User: What surface does this minibinder cover? Its target is a pyridoxamine 5'-phosphate oxidase N-terminal domain-containing protein from Candidatus Amesbacteria.

Target sequence: MPPQVSDFLARERMCVLATTLADGSPHASAMHFVYDTDVLIFSTHFGNRKLSGLDIGHTAVSVAVGFSEQDWITLQLDGHIEKMEASFAKKLILSKYPESEKHMDDKTIFLKFTPAWWRYTDFKTTPPTILSNS

Starting binder: GIEEILEALKSDYEQAKKSPKDSPEYAAYATGMMMAYLELLDRGASEEELEEMGELIAEVANS

Predicted starting complex, target first:
């Protein structure tokens, strides 16, 4: 990703993660995330509603970041999510969110989101700065 | 259609200019303008339409 996008993802903390449930219906979750080398990493718990589709192959998801009048930046990402190895993910999450350790237990799982498409728009320039991988 | 989205964006622009920047109204109109612009992109609005609306948004964002 260009520096504008990677720097934005590195500083941002909240996103909306849109997943598909086992019954095919959509589900949106407000999530903390960590950006690492073109992927987003999440922690959640086994049995969480957002996971019901993942176990049966509904891995296509979307992420939205920004949409704030403080920075006037929007970022939309479409891609796929998968479970990932805990030791690496936990290290990255605790580096950014050390307070999360209190909430981690043997039911904690980690997810990696890999973008296939993204569009970054900064509305503060004329014309707006639009960056995309397509 | 596109004409309705252009009118919604222009309406949000006028309301944002009247709203104090620390107000929830300003936040709503600001996000409305950004969302309308992204919808115009998705629907294939003309370069001229996108440039014109982008100028309105940049004016508010930099004011």

Advisor: It covers a patch of strands and loops. The target offers the aromatic rings of Phe67, Trp72 and Phe123, with charged Glu69, Arg119 and Lys124 among their neighbours, and the binder meets them with its second and third helices. All structures and binding effects here are computed estimates that would need confirming by experiment.

User: Each candidate makes its swaps in the running best, initially the starting binder. Does p.Ala61Gly leave affinity intact?

Advisor: No, predicted affinity drops. Ala61, in the binder's third helix, rests against the target's Trp72 and Lys124, and the glycine version cannot be placed reliably on the target. Glycine removes the methyl group and tends to loosen helices, and either could matter. The starting binder stays.

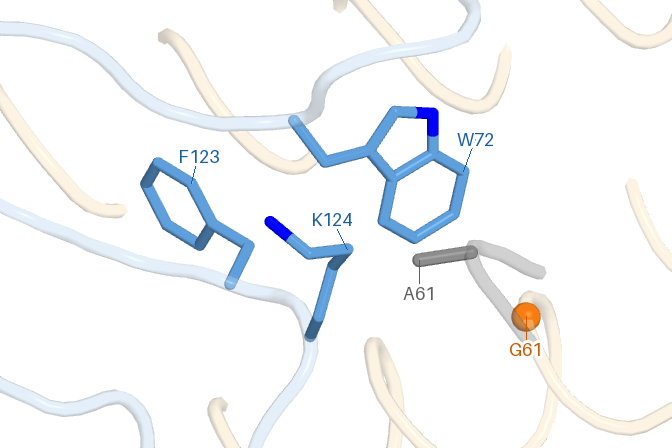
The p.Ala61Gly site with target Trp72, Phe123 and Lys124, showing the old side chain in gray, the new in orange and target residues in blue. Throughout, dashed lines are the polar contacts of just the one model drawn; the text follows the consensus of the predictions, so the two can differ.

User: Does p.Ile57Ser/p.Ala61Thr strengthen binding?

Advisor: No, predicted binding gets weaker, so neither swap is kept. Ile57, also in the third helix, lies against the target's Trp72 and Phe123. Serine would replace that greasy contact with a small polar group, while threonine adds a branch at 61. The model settles on no clear arrangement, and the two effects cannot be separated.

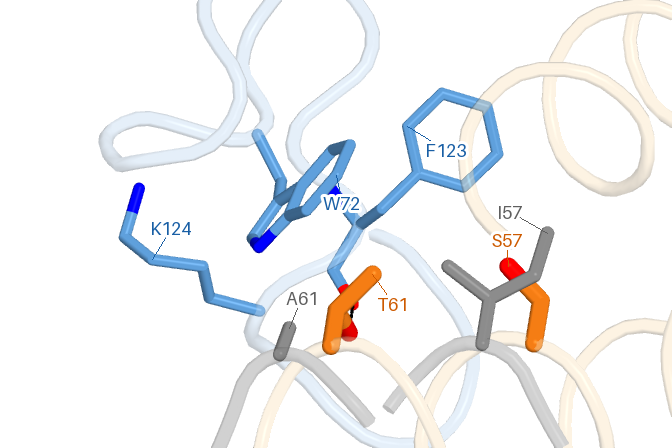
The p.Ile57Ser/p.Ala61Thr swaps beside target Trp72, Phe123 and Lys124.

User: Does p.Tyr26Phe/p.Thr31Ile make this a weaker binder?

Advisor: No, a stronger one in the prediction, and it becomes the running best. In the second helix, Phe26 keeps tyrosine's contacts with the target's Glu69 and Trp72. Thr31 grazes the target's Phe67, and isoleucine brushes Glu69 as well. Both swaps shed a hydroxyl, which may suit these aromatic surroundings, though neither can be credited alone.

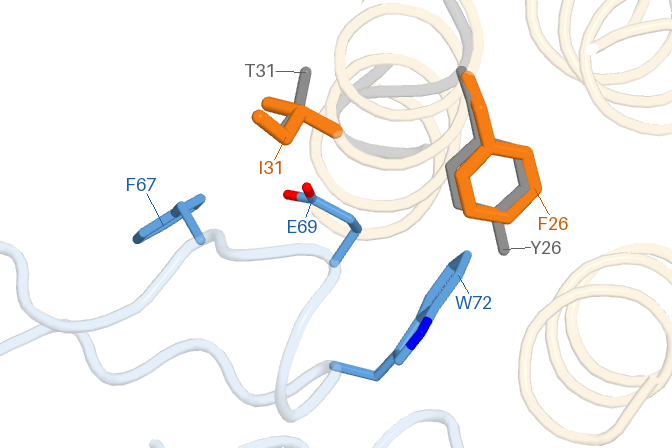
The p.Tyr26Phe/p.Thr31Ile swaps with target Phe67, Glu69 and Trp72.

User: Does p.Leu56Lys leave affinity intact?

Advisor: Predicted affinity actually increases, and Lys56 is carried forward. Neither residue at this third-helix position makes lasting contact with the target, so the interface offers no explanation. Lysine may simply suit the binder's own surface better.

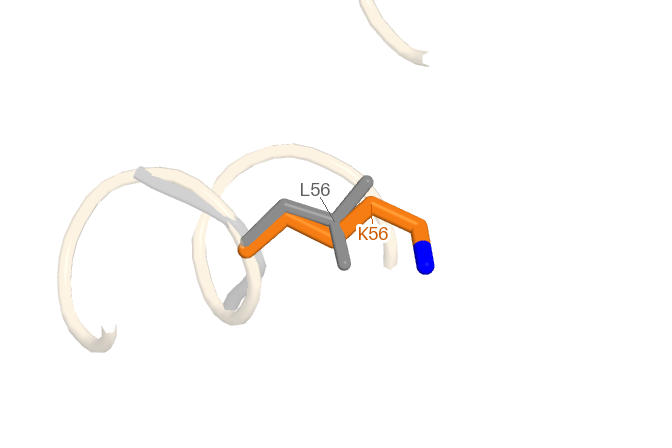
The p.Leu56Lys site, with no target residue near enough to draw.

User: Does p.Phe26Tyr/p.Ile31Thr strengthen binding?

Advisor: No, computed binding gets weaker. Restoring both hydroxyls leaves binder residue 26 against the target's Glu69 and Trp72, while residue 31 loses its light touch on Glu69 and only skims Phe67. The less polar pair is therefore still preferred with Lys56 present, and it stays.

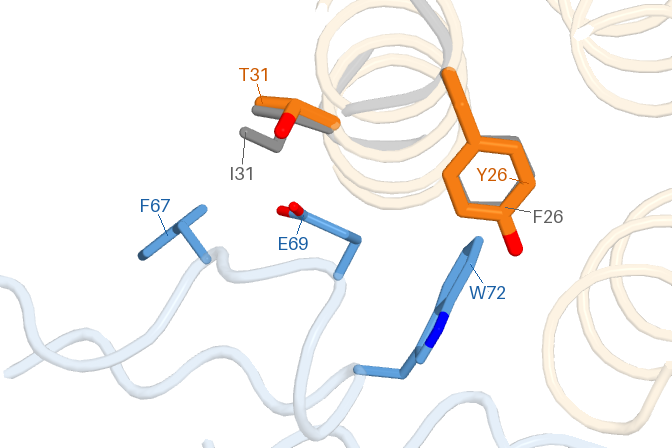
The p.Phe26Tyr/p.Ile31Thr swaps near target Phe67, Glu69 and Trp72.

User: Does p.Ile31Arg/p.Leu41Arg make it a weaker binder?

Advisor: Yes, far weaker by prediction, and both swaps are dropped. Leu41, in the second helix, leans on the target's Arg119 and Ile130, so an arginine there would bring like charges together. The other arginine replaces the light contact of Ile31 with a long, charged chain. Either might be responsible, as no dependable complex emerges.

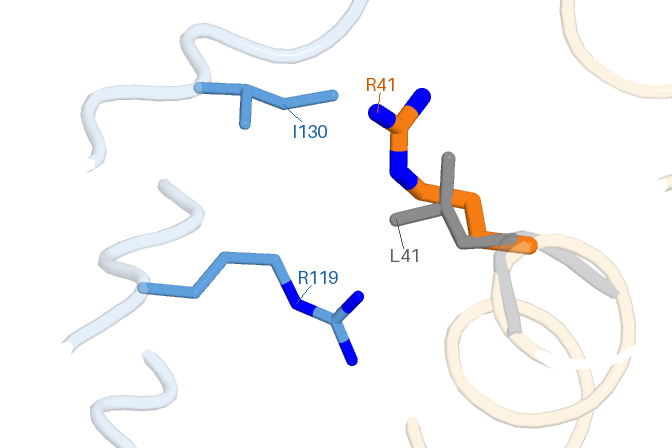
The p.Leu41Arg swap beside target Arg119 and Ile130.

User: Does p.Asp42Tyr/p.Ala61Leu leave affinity intact?

Advisor: No, predicted affinity falls sharply, and the running best stands. The binder's Asp42, in the second helix, forms a salt bridge with the target's Arg119, which neutral tyrosine cannot do. Leucine may also crowd the target's Trp72 and Lys124 where alanine fits. Both are inferences, since the candidate's position is uncertain.

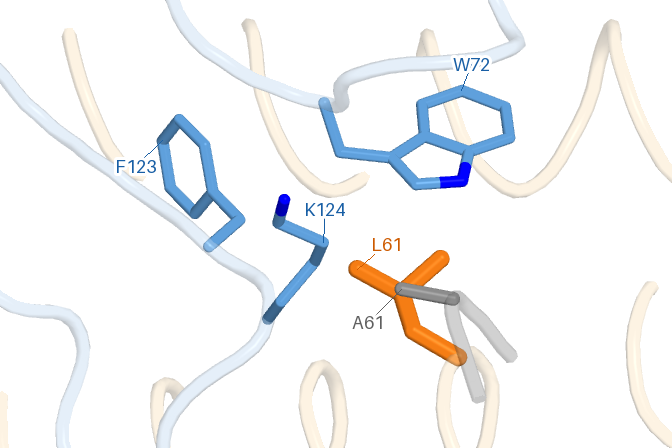
The p.Ala61Leu swap with target Trp72, Phe123 and Lys124.

User: Does p.Phe26Tyr/p.Ile57Phe strengthen binding?

Advisor: No, modelled binding gets much weaker, with no trustworthy placement, and the candidate is set aside. Tyr26 is compatible with a defined interface in earlier designs, which casts suspicion on Phe57 without isolating it. A rigid ring may not fit where isoleucine nestles against the target's Trp72 and Phe123.

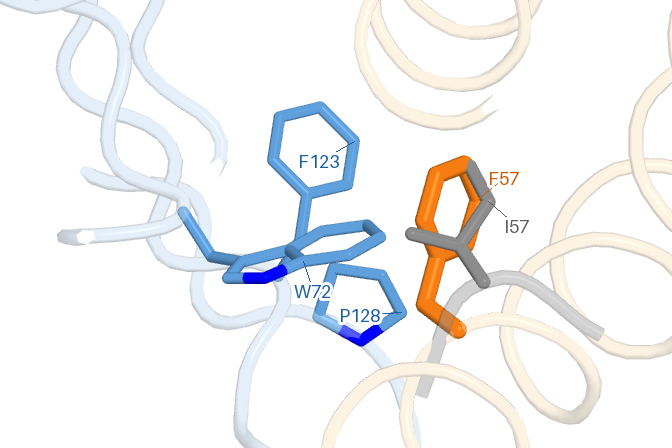
The p.Ile57Phe swap among target Trp72, Phe123 and Pro128.

User: Does p.Leu41Glu/p.Ile57Phe make it a weaker binder?

Advisor: Yes, it is expected to be far weaker, so nothing is carried forward. Glutamate could in principle pair with the target's Arg119, but it gives up leucine's nonpolar contact with that residue and Ile130. The binding arrangement is again unresolved, and with Phe57 also present, the effect of Glu41 itself is unknown.

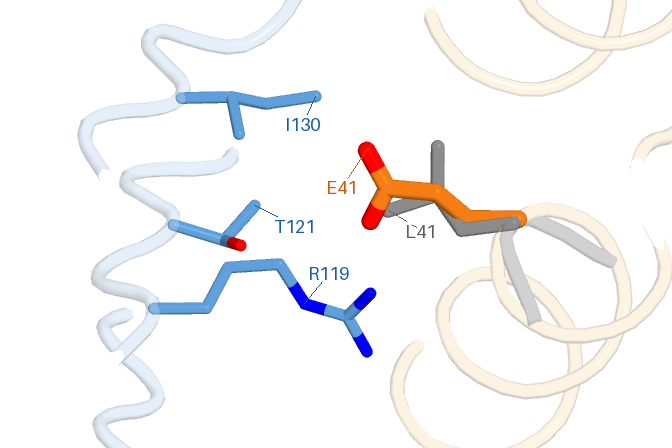
The p.Leu41Glu swap, laid onto the earlier design's pose, with target Arg119, Thr121 and Ile130.

User: Does p.Ala58Gly/p.Ala61Met leave affinity intact?

Advisor: No, computed affinity drops steeply, and both alanines stay. The binder's Ala58 lightly touches the target loop from Phe123 to Thr126. Glycine could loosen the third helix there, while methionine needs more room than Ala61 beside the target's Trp72 and Lys124. No convincing complex is available to check either idea.

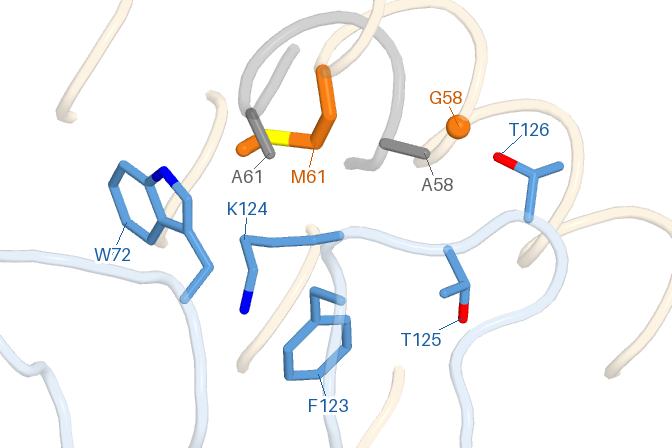
The p.Ala58Gly/p.Ala61Met swaps with target Trp72, Phe123, Lys124, Thr125 and Thr126.

User: Does p.Ser23Thr/p.Glu39Ile strengthen binding?

Advisor: Yes, it strengthens predicted binding and gives a new running best. Binder position 23 is in a loop and 39 is in the second helix. Neither touches the target consistently before or after, so their contacts do not explain the gain. An effect on the binder's own shape is possible.

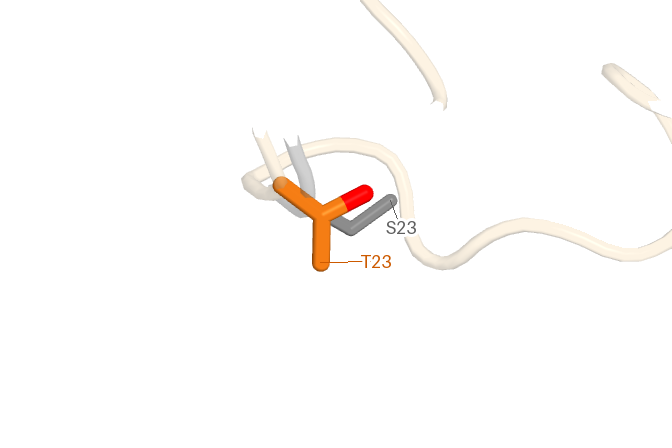
The p.Ser23Thr site, with no target residue within drawing range.

User: Does p.Leu38Asp make it a weaker binder?

Advisor: Yes, weaker in the model, so leucine stays. From the second helix, Leu38 sits against the target's Phe67, Thr74 and Phe123. Aspartate instead makes a hydrogen bond to Thr74 and a backbone hydrogen bond with Arg119. These apparently fail to repay the lost nonpolar packing and the cost of pulling a charge out of water.

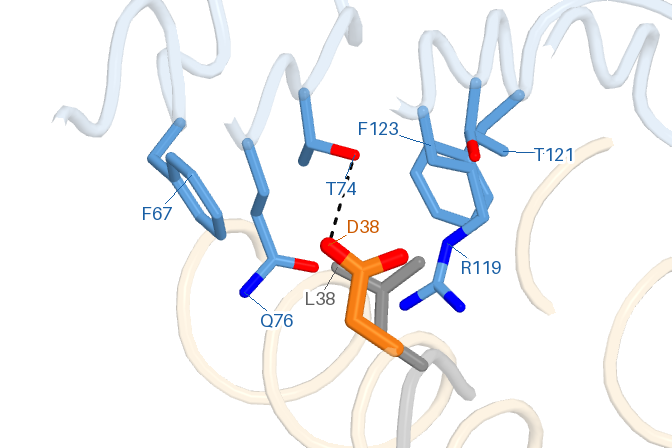
The p.Leu38Asp swap with target Phe67, Thr74, Gln76, Arg119, Thr121 and Phe123.

User: Does p.Glu3Pro/p.Met35Val leave affinity intact?

Advisor: Predicted affinity in fact rises, and both swaps join the running best. Position 3, at the start of the first helix where proline is often tolerated, has no persistent target contact either way. In the second helix, Val35 meets the target's Phe67 just as methionine does. A compact side chain may sit there more steadily, but the unchanged contacts cannot say which swap helps.

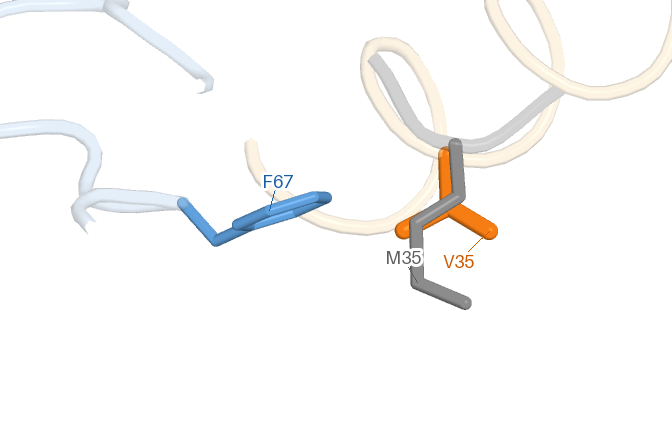
The p.Met35Val swap next to target Phe67.

User: Does p.Thr23Ser/p.Ile39Glu strengthen binding?

Advisor: No, predicted binding gets far weaker, so Thr23 and Ile39 remain. Neither position gains a stable target contact, but elsewhere the binder's Met34 loses its contact with the target's Ser68. That suggests the pair indirectly influences how the second helix sits, though it may not account for so large a loss.

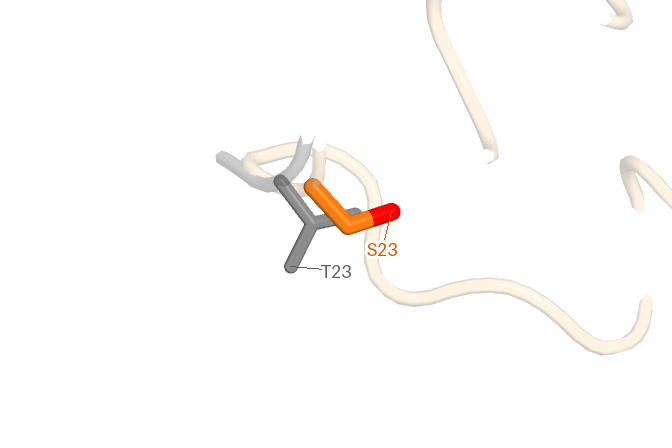
The p.Thr23Ser site, with no target residue close enough to show.

User: Does p.Ile31Thr/p.Ala61Gly make it a weaker binder?

Advisor: Yes, much weaker as computed, and it is discarded. The binder gives up Ile31, which brushes the target's Phe67 and Glu69, and the Ala61 methyl against Trp72 and Lys124. Its placement becomes unreliable, as with Gly61 alone, so glycine probably contributes. Threonine's share is unclear.

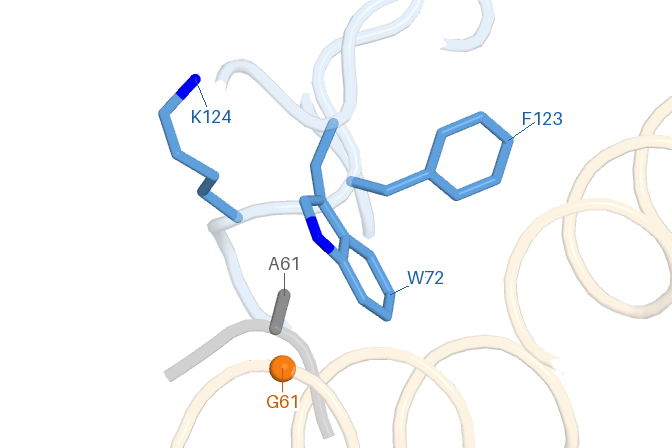
The p.Ala61Gly swap near target Trp72, Phe123 and Lys124.

User: Does p.Met33Arg/p.Leu38Phe leave affinity intact?

Advisor: No, predicted affinity falls a long way, and the running best is unchanged. Met33, in the second helix, lies on the target's Trp72. Arginine can stack on tryptophan but brings a charge, and phenylalanine may be too bulky for the space Leu38 fills. Without a credible complex, neither can be singled out.

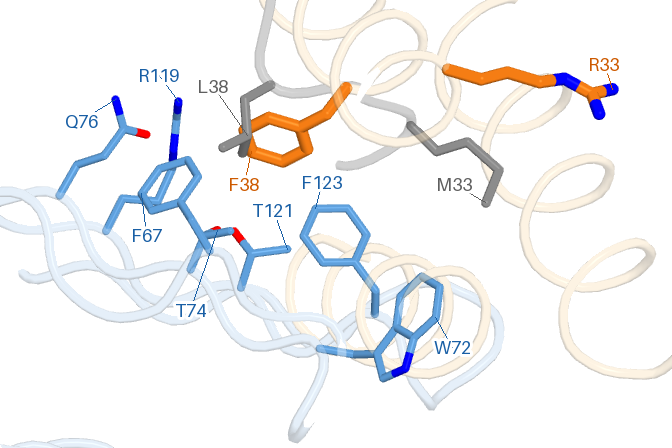
The p.Met33Arg/p.Leu38Phe swaps, laid onto the earlier design's pose, with target residues including Phe67, Trp72, Thr74 and Phe123.

User: Does p.Leu38Ser strengthen binding?

Advisor: No, modelled binding gets weaker, and Leu38 is retained. Serine has a backbone hydrogen bond with the target's Arg119 but loses the packing against Phe67, Thr74 and Phe123. Since neutral serine and charged aspartate both fall short, the missing hydrophobic contact is the likely common cause.

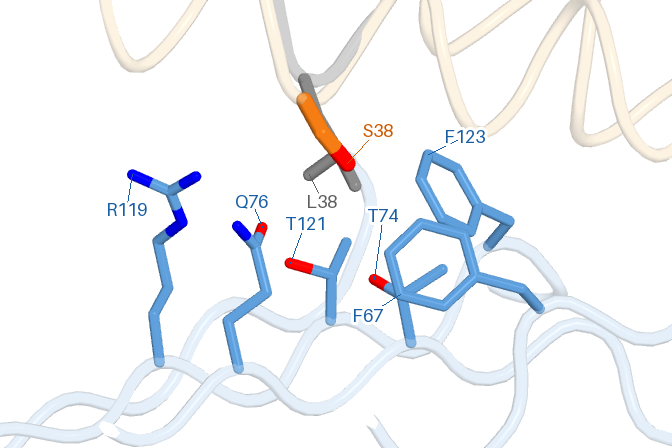
The p.Leu38Ser swap with target Phe67, Thr74, Gln76, Arg119, Thr121 and Phe123.

User: Which design comes out best overall?

Advisor: The one carrying p.Glu3Pro/p.Ser23Thr/p.Tyr26Phe/p.Thr31Ile/p.Met35Val/p.Glu39Ile/p.Leu56Lys. It is predicted to bind far better than the start, with a confidently modelled interface.

Its sequence: GIPEILEALKSDYEQAKKSPKDTPEFAAYAIGMMVAYLILLDRGASEEELEEMGEKIAEVANS

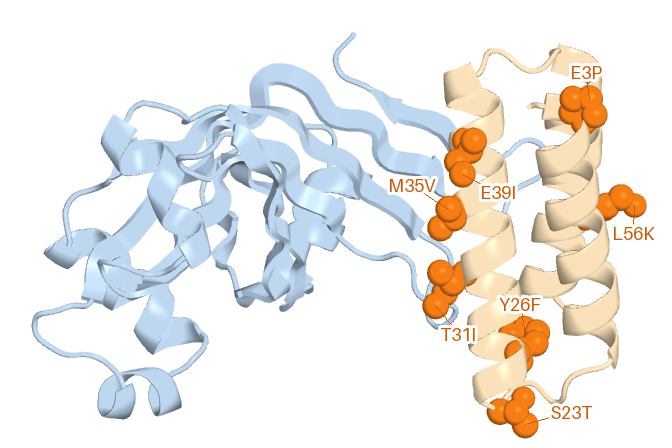
The whole final complex, with the target pale blue, the binder pale orange and side chains that differ from the start as orange spheres.

User: So what does this target want from a binder?

Advisor: The predictions favor close nonpolar packing on its aromatic rings. The target's Trp72 is covered by the binder's Phe26, Ala30, Met33, Met34, Ile57, Val60 and Ala61. Its Phe123 meets the binder's Met34, Tyr37, Leu38 and Ile57, and its Phe67 meets Val35 and Leu38. Polar contacts complete the interface: binder Asp42 pairs with target Arg119, where Leu41 also rests, and binder Asn62 hydrogen-bonds to the backbone of target Lys124.

The clearest preferences, from single swaps, are leucine over small polar residues at binder position 38, alanine over glycine at 61, and lysine over leucine at 56, off the interface. The predictions also favor three pairs: Phe26 with Ile31, Thr23 with Ile39, and Pro3 with Val35. Judging only from combined swaps, they disfavor larger residues at 61, serine or a ring at 57, a ring at 38, glycine at 58, charges at 31, 33 or 41, and losing the acid at 42.